# Reshaping a minibinder against a Desulfarculaceae 8-oxo-dGTP diphosphatase

Target, an 8-oxo-dGTP diphosphatase from Desulfarculaceae (possibly one domain of it): MTGLQSEPAFLEVACAVIVRQGKLLLAQRASNGLWELPGGKAEPGESLPECLTRELQEELAVTVKVGPLMLTQEGLTPEGLPLRLHAFACRLNGQSPQALEHRALIWLAGDEAAKLSLCSTDRALLERLKSTGDLDNSAHGW

Starting binder, 78 residues: QSEDDLYLEINYNDPETGAQVLLEVYLDEDEDEDSVFNAGRILLKDGNERTMKLNYSEIKDKLPEEFIDLIEEFLKKQ

Structure prediction before any mutation:
Amino acid sequence: MTGLQSEPAFLEVACAVIVRQGKLLLAQRASNGLWELPGGKAEPGESLPECLTRELQEELAVTVKVGPLMLTQEGLTPEGLPLRLHAFACRLNGQSPQALEHRALIWLAGDEAAKLSLCSTDRALLERLKSTGDLDNSAHGW
Amino acid sequence: QSEDDLYLEINYNDPETGAQVLLEVYLDEDEDEDSVFNAGRILLKDGNERTMKLNYSEIKDKLPEEFIDLIEEFLKKQ
Repeated sequence: MTGLQSEPAFLEVACAVIVRQGKLLLAQRASNGLWELPGGKAEPGESLPECLTRELQEELAVTVKVGPLMLTQEGLTPEGLPLRLHAFACRLNGQSPQALEHRALIWLAGDEAAKLSLCSTDRALLERLKSTGDLDNSAHGW
Repeated sequence: QSEDDLYLEINYNDPETGAQVLLEVYLDEDEDEDSVFNAGRILLKDGNERTMKLNYSEIKDKLPEEFIDLIEEFLKKQ
């Protein structure tokens, strides 16, 4: 009997909410040109904060301070696979991110960011962050 | 210009040259002018950096088209 477990029903993805002077960092995926919050899939045995630390070092050449989980958004990958996008407040502490794996990085206020061609799960997550005022809180209280 | 005055910042990889470009769009304090792009920084492939003050009308045709809409919307809000 093969007891090998398939992938979980949901892909578990962590992403970073980074706000600087009222503007959110967004990153443009190289593969399809859609915009996202930077982050990636957790590896086996890795916590979501550990995942974010690793991914942002690889993608942006920064060592972020990972703060509280802000919210989790369920959605679909472009291939139609279920995913959970876990958004954490993060701080750069004066570091300047580089676009090592993305086409581009941009800093935009939340209303401007909503006008980007966002990945669908990231769009839904951003709309929830905007409606609750949580973008303002990500810079404070931790 | 201080970092508090930075209004629109785009960091992208130029597909023609492969250079990393940090495009910083500032508003000109002289309000008699049309929309201006007063500064830009260009990171070259070898890690060197050049800082240039660029007029938007002079470089618009050389920017990735997707950023033109962002820049023009930013300028319209002024």

The site centered on the target strand from Arg103 to Leu108. The binder's first strand paired with it, while the binder's second helix reached target Gln28, Trp35, Glu112, Lys115 and Leu116. Every structure here was predicted, and every verdict on binding was computed from those structures, not measured. Each round changed the working design, meaning the best one so far.

## Round 1: L8G, E9P, N11A

Binder Leu8 only grazed the target. Binder Glu9 and Asn11 paired backbones with target Trp107 and Leu105, and their side chains bonded to target Arg20 and Pro97. Predicted affinity decreased sharply, and no reliable complex emerged. Proline lacks the backbone NH used in strand pairing and glycine loosens strands, so the binding edge may have been disrupted.

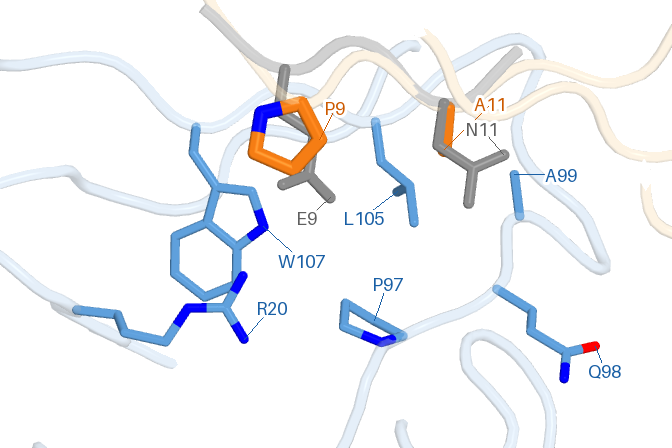
N11A and E9P near target Arg20, Pro97, Leu105 and Trp107, with old side chains gray, new ones orange and target residues blue. Dashes in these pictures mark polar contacts in a single prediction; only those that persist from model to model count as bonds in the text.

## Round 2: D4M, Y7V, Y12R, E73K

Binder Asp4 and Tyr7 hydrogen-bonded to target Gln21 and Lys23, binder Tyr12 rested on target Ala104, and binder Glu73 formed a salt bridge with target Lys115. The set was expected to hurt badly, leaving the binder's placement uncertain. Putting a charge beside Ala104 and a lysine opposite Lys115 were both plausible causes.

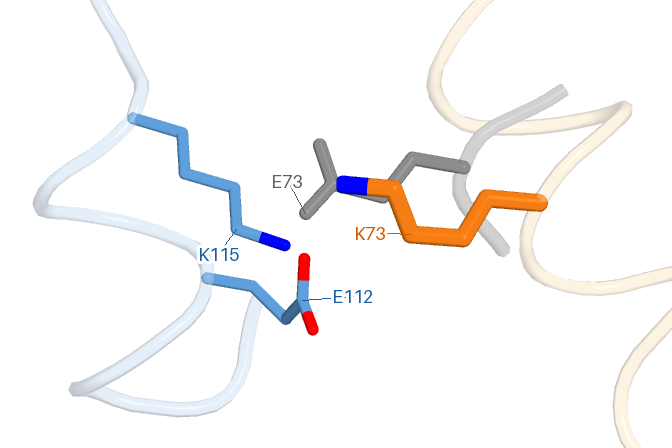
E73K with target Glu112 and Lys115.

## Round 3: D4L, E66N, F67D, K77Y

Besides binder Asp4, this changed binder Glu66, bonded to target Gln28; binder Phe67, against target Trp35 and Ala104; and binder Lys77, paired with target Glu112. Binding was predicted to weaken greatly, with no dependable docking. My main suspect was F67D, since a carboxylate is costly to bury in a nonpolar patch.

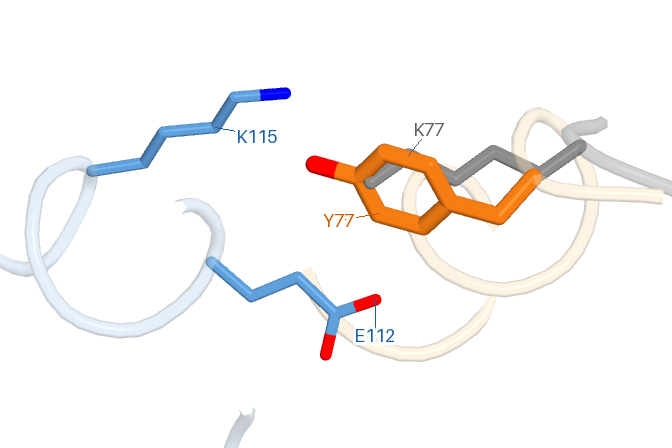
K77Y, overlaid on the earlier pose, with target Glu112 and Lys115.

## Round 4: D4F, L6R, E66K, L70A

Binder Asp4 and Glu66 bonded to target Gln21 and Gln28, binder Leu6 brushed target Arg20 and Lys23, and binder Leu70 lay against target Leu116. Predicted affinity fell steeply, and the model could not settle on a complex. Alanine may have left a gap under the helix, while the new positive charges approached basic parts of the target.

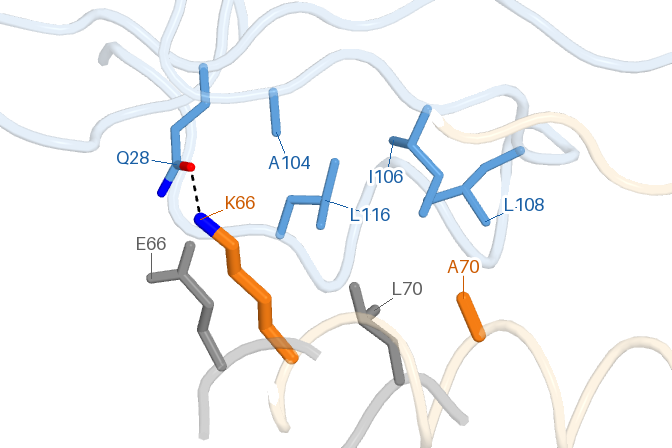
E66K and L70A with target Gln28, Ile106, Leu108 and Leu116.

## Round 5: N11F, Y12N, E73K

Binder Asn11 bonded to target Pro97 and Leu105, binder Tyr12 covered target Ala104, and binder Glu73 paired with target Lys115. These changes were predicted to weaken binding severely. Without a trustworthy structure I could only infer why: Tyr12's ring was gone, and the salt bridge had again become a pair of like charges.

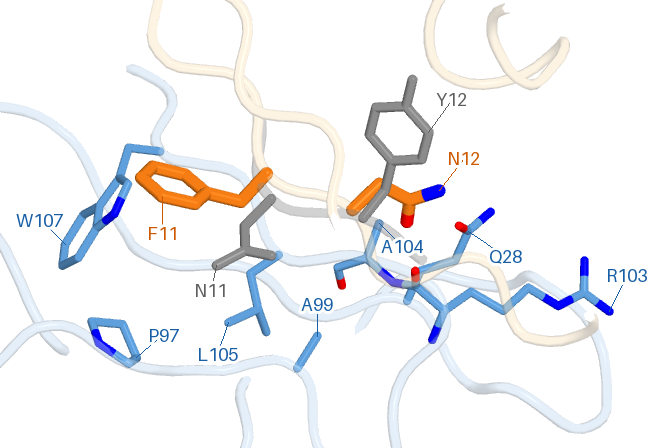
N11F and Y12N, overlaid on the earlier pose, near target Pro97, Ala104 and Leu105.

## Round 6: E9H, F67M, E73H, K77L

Binder Glu9, Glu73 and Lys77 made salt bridges to target Arg20, Lys115 and Glu112, and binder Phe67 met target Trp35 and Ala104. A large decrease in predicted affinity followed, with no credible binding mode. Losing those charge pairs along with an aromatic ring was probably too much at once.

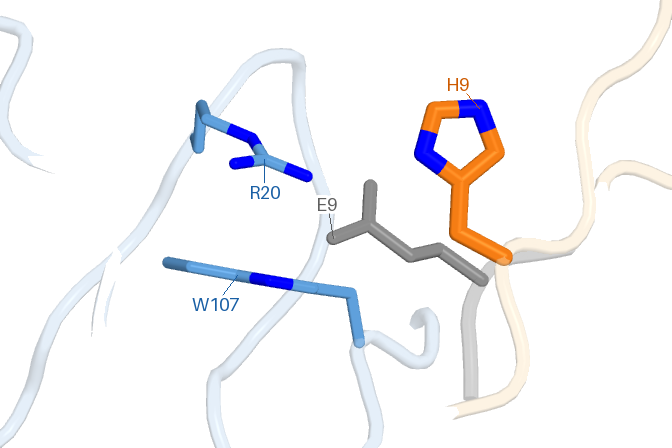
E9H, overlaid on the earlier pose, with target Arg20 and Trp107.

## Round 7: E3Q, Y12W, N13M

Binder Glu3 skimmed target Gln21, and binder Tyr12 sat on target Ala104. Binder Asn13 bonded to the backbones of target Ala99, His102 and Arg103. The combination was expected to hurt.

Binder Trp12 still covered Ala104, but binder Met13 traded those hydrogen bonds for contact with target Leu100, and several polar links elsewhere vanished. Methionine cannot reproduce an amide's hydrogen bonding, which likely loosened this end of the strand.

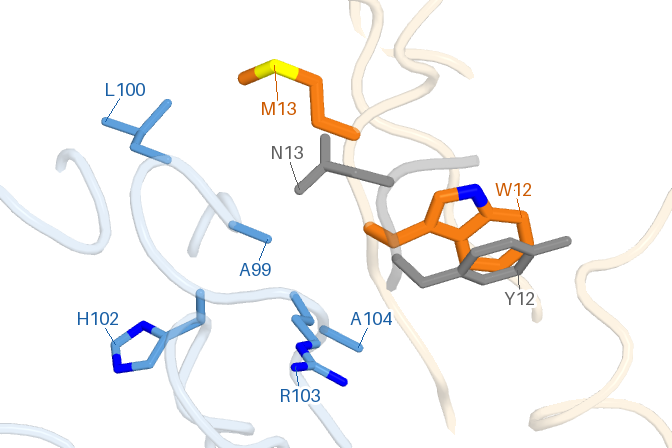
N13M and Y12W with target Ala99, Leu100, His102, Arg103 and Ala104.

## Round 8: L6H, Y12K, E73F

Binder Leu6 had only marginal contact, whereas binder Tyr12 and Glu73 engaged target Ala104 and Lys115. Predicted affinity dropped heavily, and the binder found no convincing position. As in rounds 2 and 5, positions 12 and 73 changed together, so their effects could not be separated.

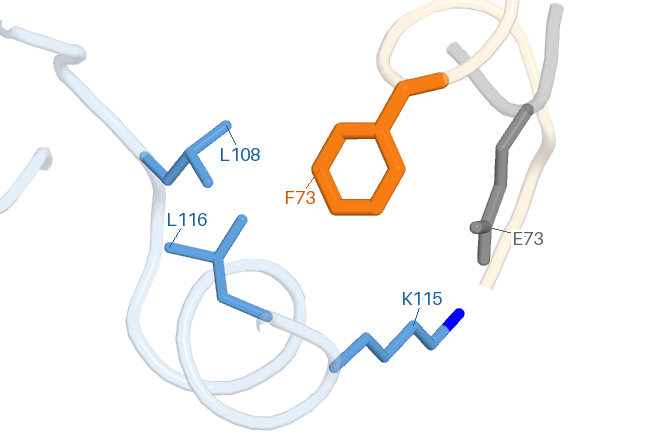
E73F, overlaid on the earlier pose, with target Leu108, Lys115 and Leu116.

## Round 9: Y7H, E66D, F67W, E73L

Binder Tyr7, Glu66 and Glu73 had polar links to target Lys23, Gln28 and Lys115, and binder Phe67 touched target Trp35 and Ala104. Binding was predicted to weaken.

Binder Asp66 and Trp67 both bonded to Gln28, and Asp66 added a salt bridge to target Arg103. However, binder His7 made no lasting contact, binder Leu73 merely leaned on Lys115, and binder Asn11 and Asn13 lost their bonds to the target's Pro97–His102 loop. The helix's gains apparently did not cover these losses.

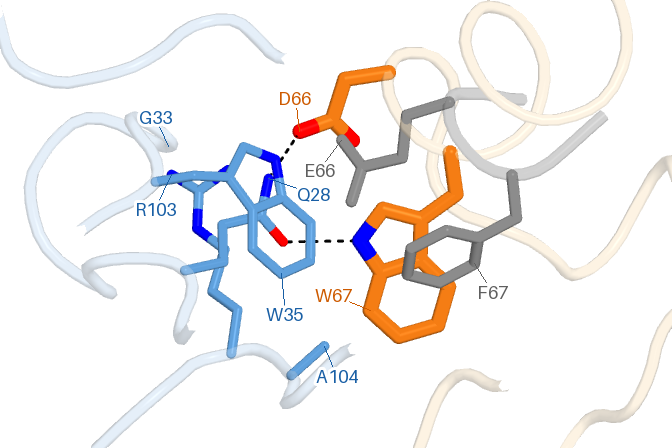
F67W and E66D with target Gln28, Trp35, Arg103 and Ala104.

## Round 10: I10L, N11L, F67Y

Binder Ile10 lay on target Ile106, binder Asn11 bonded to target Pro97 and Leu105, and binder Phe67 met target Trp35 and Ala104. Predicted affinity increased, and this became the working design.

Binder Leu10 kept the Ile106 contact. Binder Leu11 gave up the Pro97 bond but held its backbone pairing and nestled against Leu105. Binder Tyr67 stayed on Ala104 and hydrogen-bonded to target Gln28. Elsewhere, binder Leu70 reached Trp35, binder Phe74 reached target Leu108, and binder Glu66 paired with target Arg103, while binder Glu73 and Lys77 lost their salt bridges. Better nonpolar contact plus the new hydroxyl probably outweighed those exposed charge pairs, though no single change could be credited.

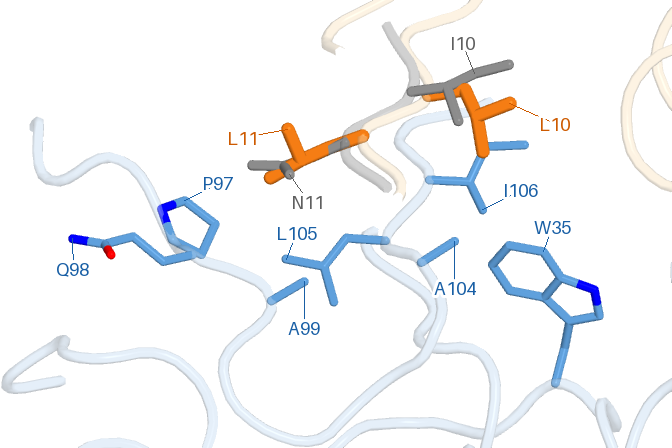
N11L and I10L with target Pro97, Leu105 and Ile106.

## Round 11: Y7W, E9W, Y12W, E73Y

Binder Tyr7 and Glu73 now had only faint contacts. Binder Glu9 still engaged target Arg20 and Trp107, and binder Tyr12 covered target Ala104. The larger aromatics were expected to hurt.

Binder Trp9 spread over target Leu105 to Trp107 but lost the salt bridge, and binder Tyr73 bonded to target Glu112. Meanwhile, binder Leu70 left target Trp35, and binder Phe74 left target Lys115 and Leu116. The added bulk may have shifted the helix off its seat.

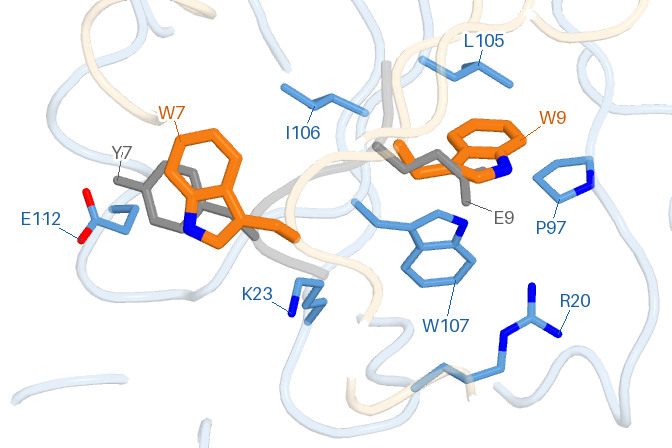
E9W and Y7W with target Arg20, Lys23, Leu105 and Trp107.

## Round 12: L10A, L11F, Y12W, Y67M

Binder Leu10, Leu11 and Tyr12 lay on target Ile106, Leu105 and Ala104, and binder Tyr67 engaged target Gln28 and Ala104. The prediction was for much weaker binding.

Binder Phe11 reached target Gln98 and Ala99, and binder Ala10 still touched Ile106. But binder Trp12 and Met67 hardly met Ala104, the Gln28 bond disappeared, and binder Phe74 lost much of its contact. Shrinking positions 10 and 67 likely undermined the center of the interface.

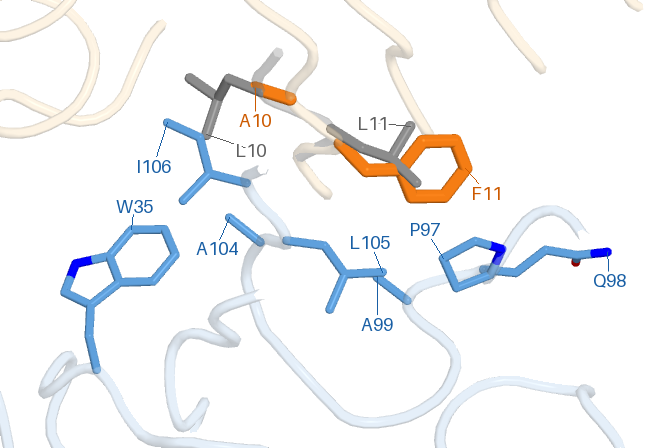
L11F and L10A with target Gln98, Ala99, Leu105 and Ile106.

## Round 13: Y12R, Y67R, E73Y

Binder Tyr12 and Tyr67 shared target Ala104, while binder Glu73 only brushed target Lys115. Predicted affinity plunged, and no well-defined complex remained. Arginines probably suited neither the nonpolar Ala104 surface nor the positive charge of neighboring target Arg103.

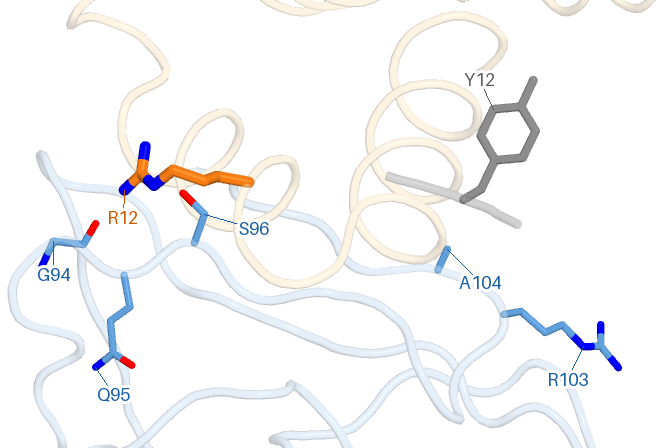
Y12R, overlaid on the earlier pose, near target Arg103 and Ala104.

## Round 14: Y7F, E9Q, E66H, E73Q

Binder Glu9 paired with target Arg20, and binder Glu66 with target Gln28 and Arg103. Binder Tyr7 and Glu73 were peripheral. Together the changes were predicted to weaken binding.

Binder Phe7, Gln9 and Gln73 made new contacts with target Glu112, Trp107 and Lys115, respectively. Yet both arginine salt bridges were gone, and binder His66 held nothing steadily. Removing acids from beside a basic surface was a likely cost.

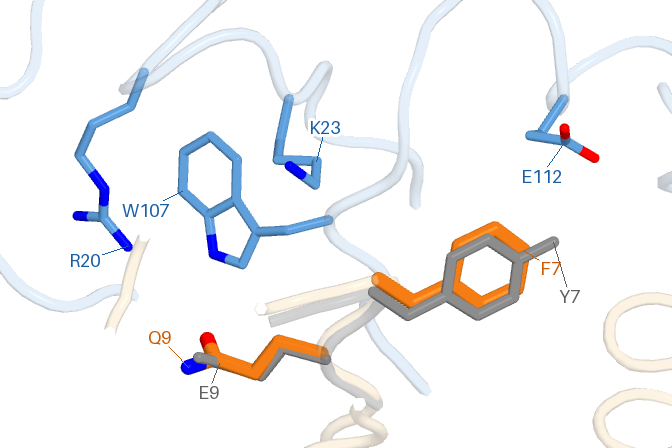
E9Q and Y7F with target Arg20, Lys23, Trp107 and Glu112.

## Round 15: L8P, L10T, F74M

Binder Leu8 lightly touched the target, binder Leu10 lay on target Ile106, and binder Phe74 met target Leu108, Glu112, Lys115 and Leu116. The set was expected to hurt greatly, and the docking became unreliable. Proline may have distorted the pairing strand, while threonine offered Ile106 less nonpolar surface.

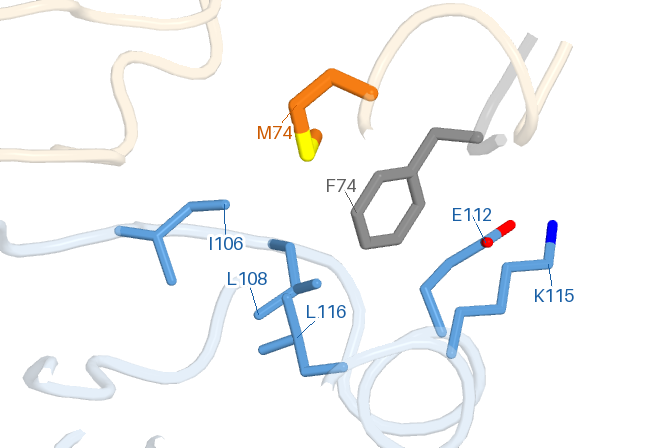
F74M, overlaid on the earlier pose, with target Leu108, Glu112, Lys115 and Leu116.

## Round 16: L11K, E66T, E73D

Binder Leu11 rested on target Leu105, binder Glu66 bonded to target Gln28 and Arg103, and binder Glu73 grazed target Lys115. Predicted affinity decreased.

Binder Lys11 kept the backbone pairing and bonded to target Ser96 and Pro97, but no longer lay against Leu105. Binder Thr66 had no stable partner, and binder Asp73 stayed marginal. The new hydrogen bonds seemed a poor trade for what positions 11 and 66 gave up.

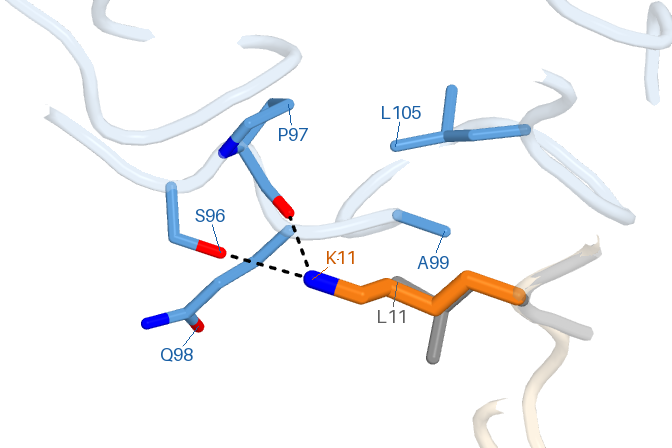
L11K with target Ser96, Pro97 and Leu105.

## Round 17: N38Y, L43V, S57A, F74I

Binder Asn38, Leu43 and Ser57 had no persistent target contact. Binder Phe74 touched target Leu108, Glu112, Lys115 and Leu116. These changes were predicted to strengthen binding and were carried into the working design.

Binder Ile74 kept Leu108 and Glu112, and the backbones of binder Ile74 and Lys76 now bonded to Lys115, although binder Glu66 lost its salt bridge. The smaller side chain may have let the helix end settle closer. The other changes remained out of contact, but could have acted through the binder's fold.

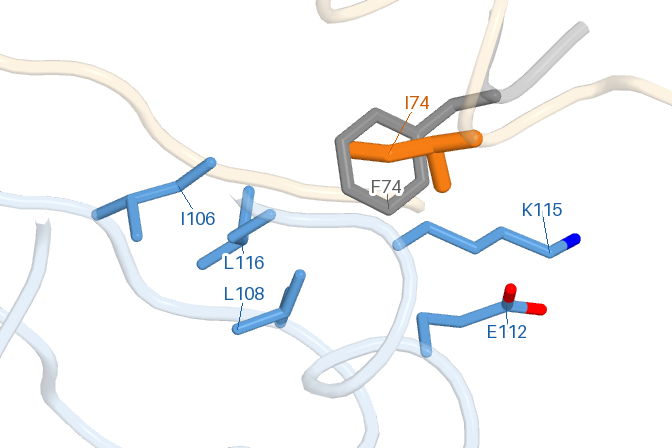
F74I with target Leu108, Glu112, Lys115 and Leu116.

## Round 18: L8W, L10R, L11I

Binder Leu8 skirted the site, binder Leu10 lay on target Ile106, and binder Leu11 now touched target Gln98, Ala99 and Leu105. Predicted affinity decreased drastically, with no believable complex. Arginine against nonpolar Ile106 was the clearest mismatch, though the other changes may have contributed.

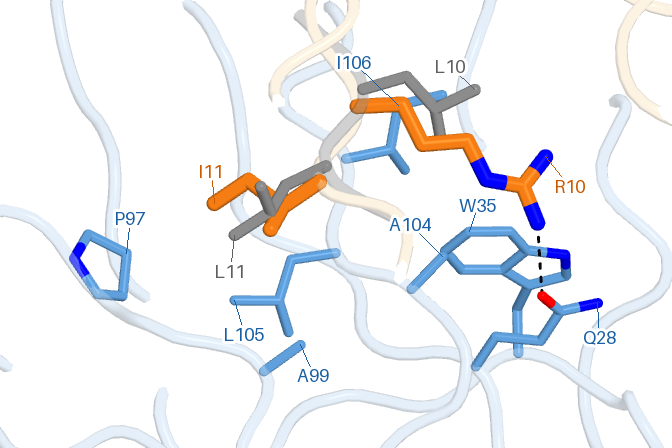
L11I and L10R with target Ala99, Leu105 and Ile106.

## What this target wants

The best design came from round 17 and carried I10L, N11L, N38Y, L43V, S57A, F67Y and F74I. Its interface was confidently modelled, and its predicted affinity was far above the starting binder's.

Final binder: QSEDDLYLELLYNDPETGAQVLLEVYLDEDEDEDSVFYAGRIVLKDGNERTMKLNYAEIKDKLPEEYIDLIEEILKKQ

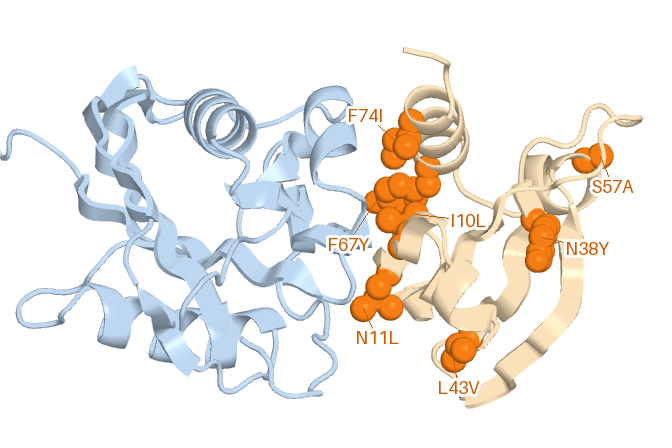
The final complex, with the target pale blue, the binder pale orange and side chains that differ from the start as orange spheres.

The predictions favored an intact binder strand, with positions 9, 11 and 13 pairing with target Trp107, Leu105 and Arg103. Along it they favored glutamate at 9, leucine at 10 and 11 over target Ile106 and Leu105, tyrosine at 12 over target Ala104, and asparagine at 13 to bond with the target loop.

On the binder's helix, they favored glutamate at 66 and tyrosine at 67 facing target Gln28, leucine at 70 against target Trp35 and Leu116, and isoleucine at 74 against target Leu108. The starting salt bridges from binder positions 73 and 77 appeared dispensable.

Because changes always came in groups, the warnings are inferences. The predictions argued against proline or glycine in the binder's pairing strand, charges at 10, 12 or 67, alanine at 10 or 70, and extra bulk that gains contacts locally while displacing the helix.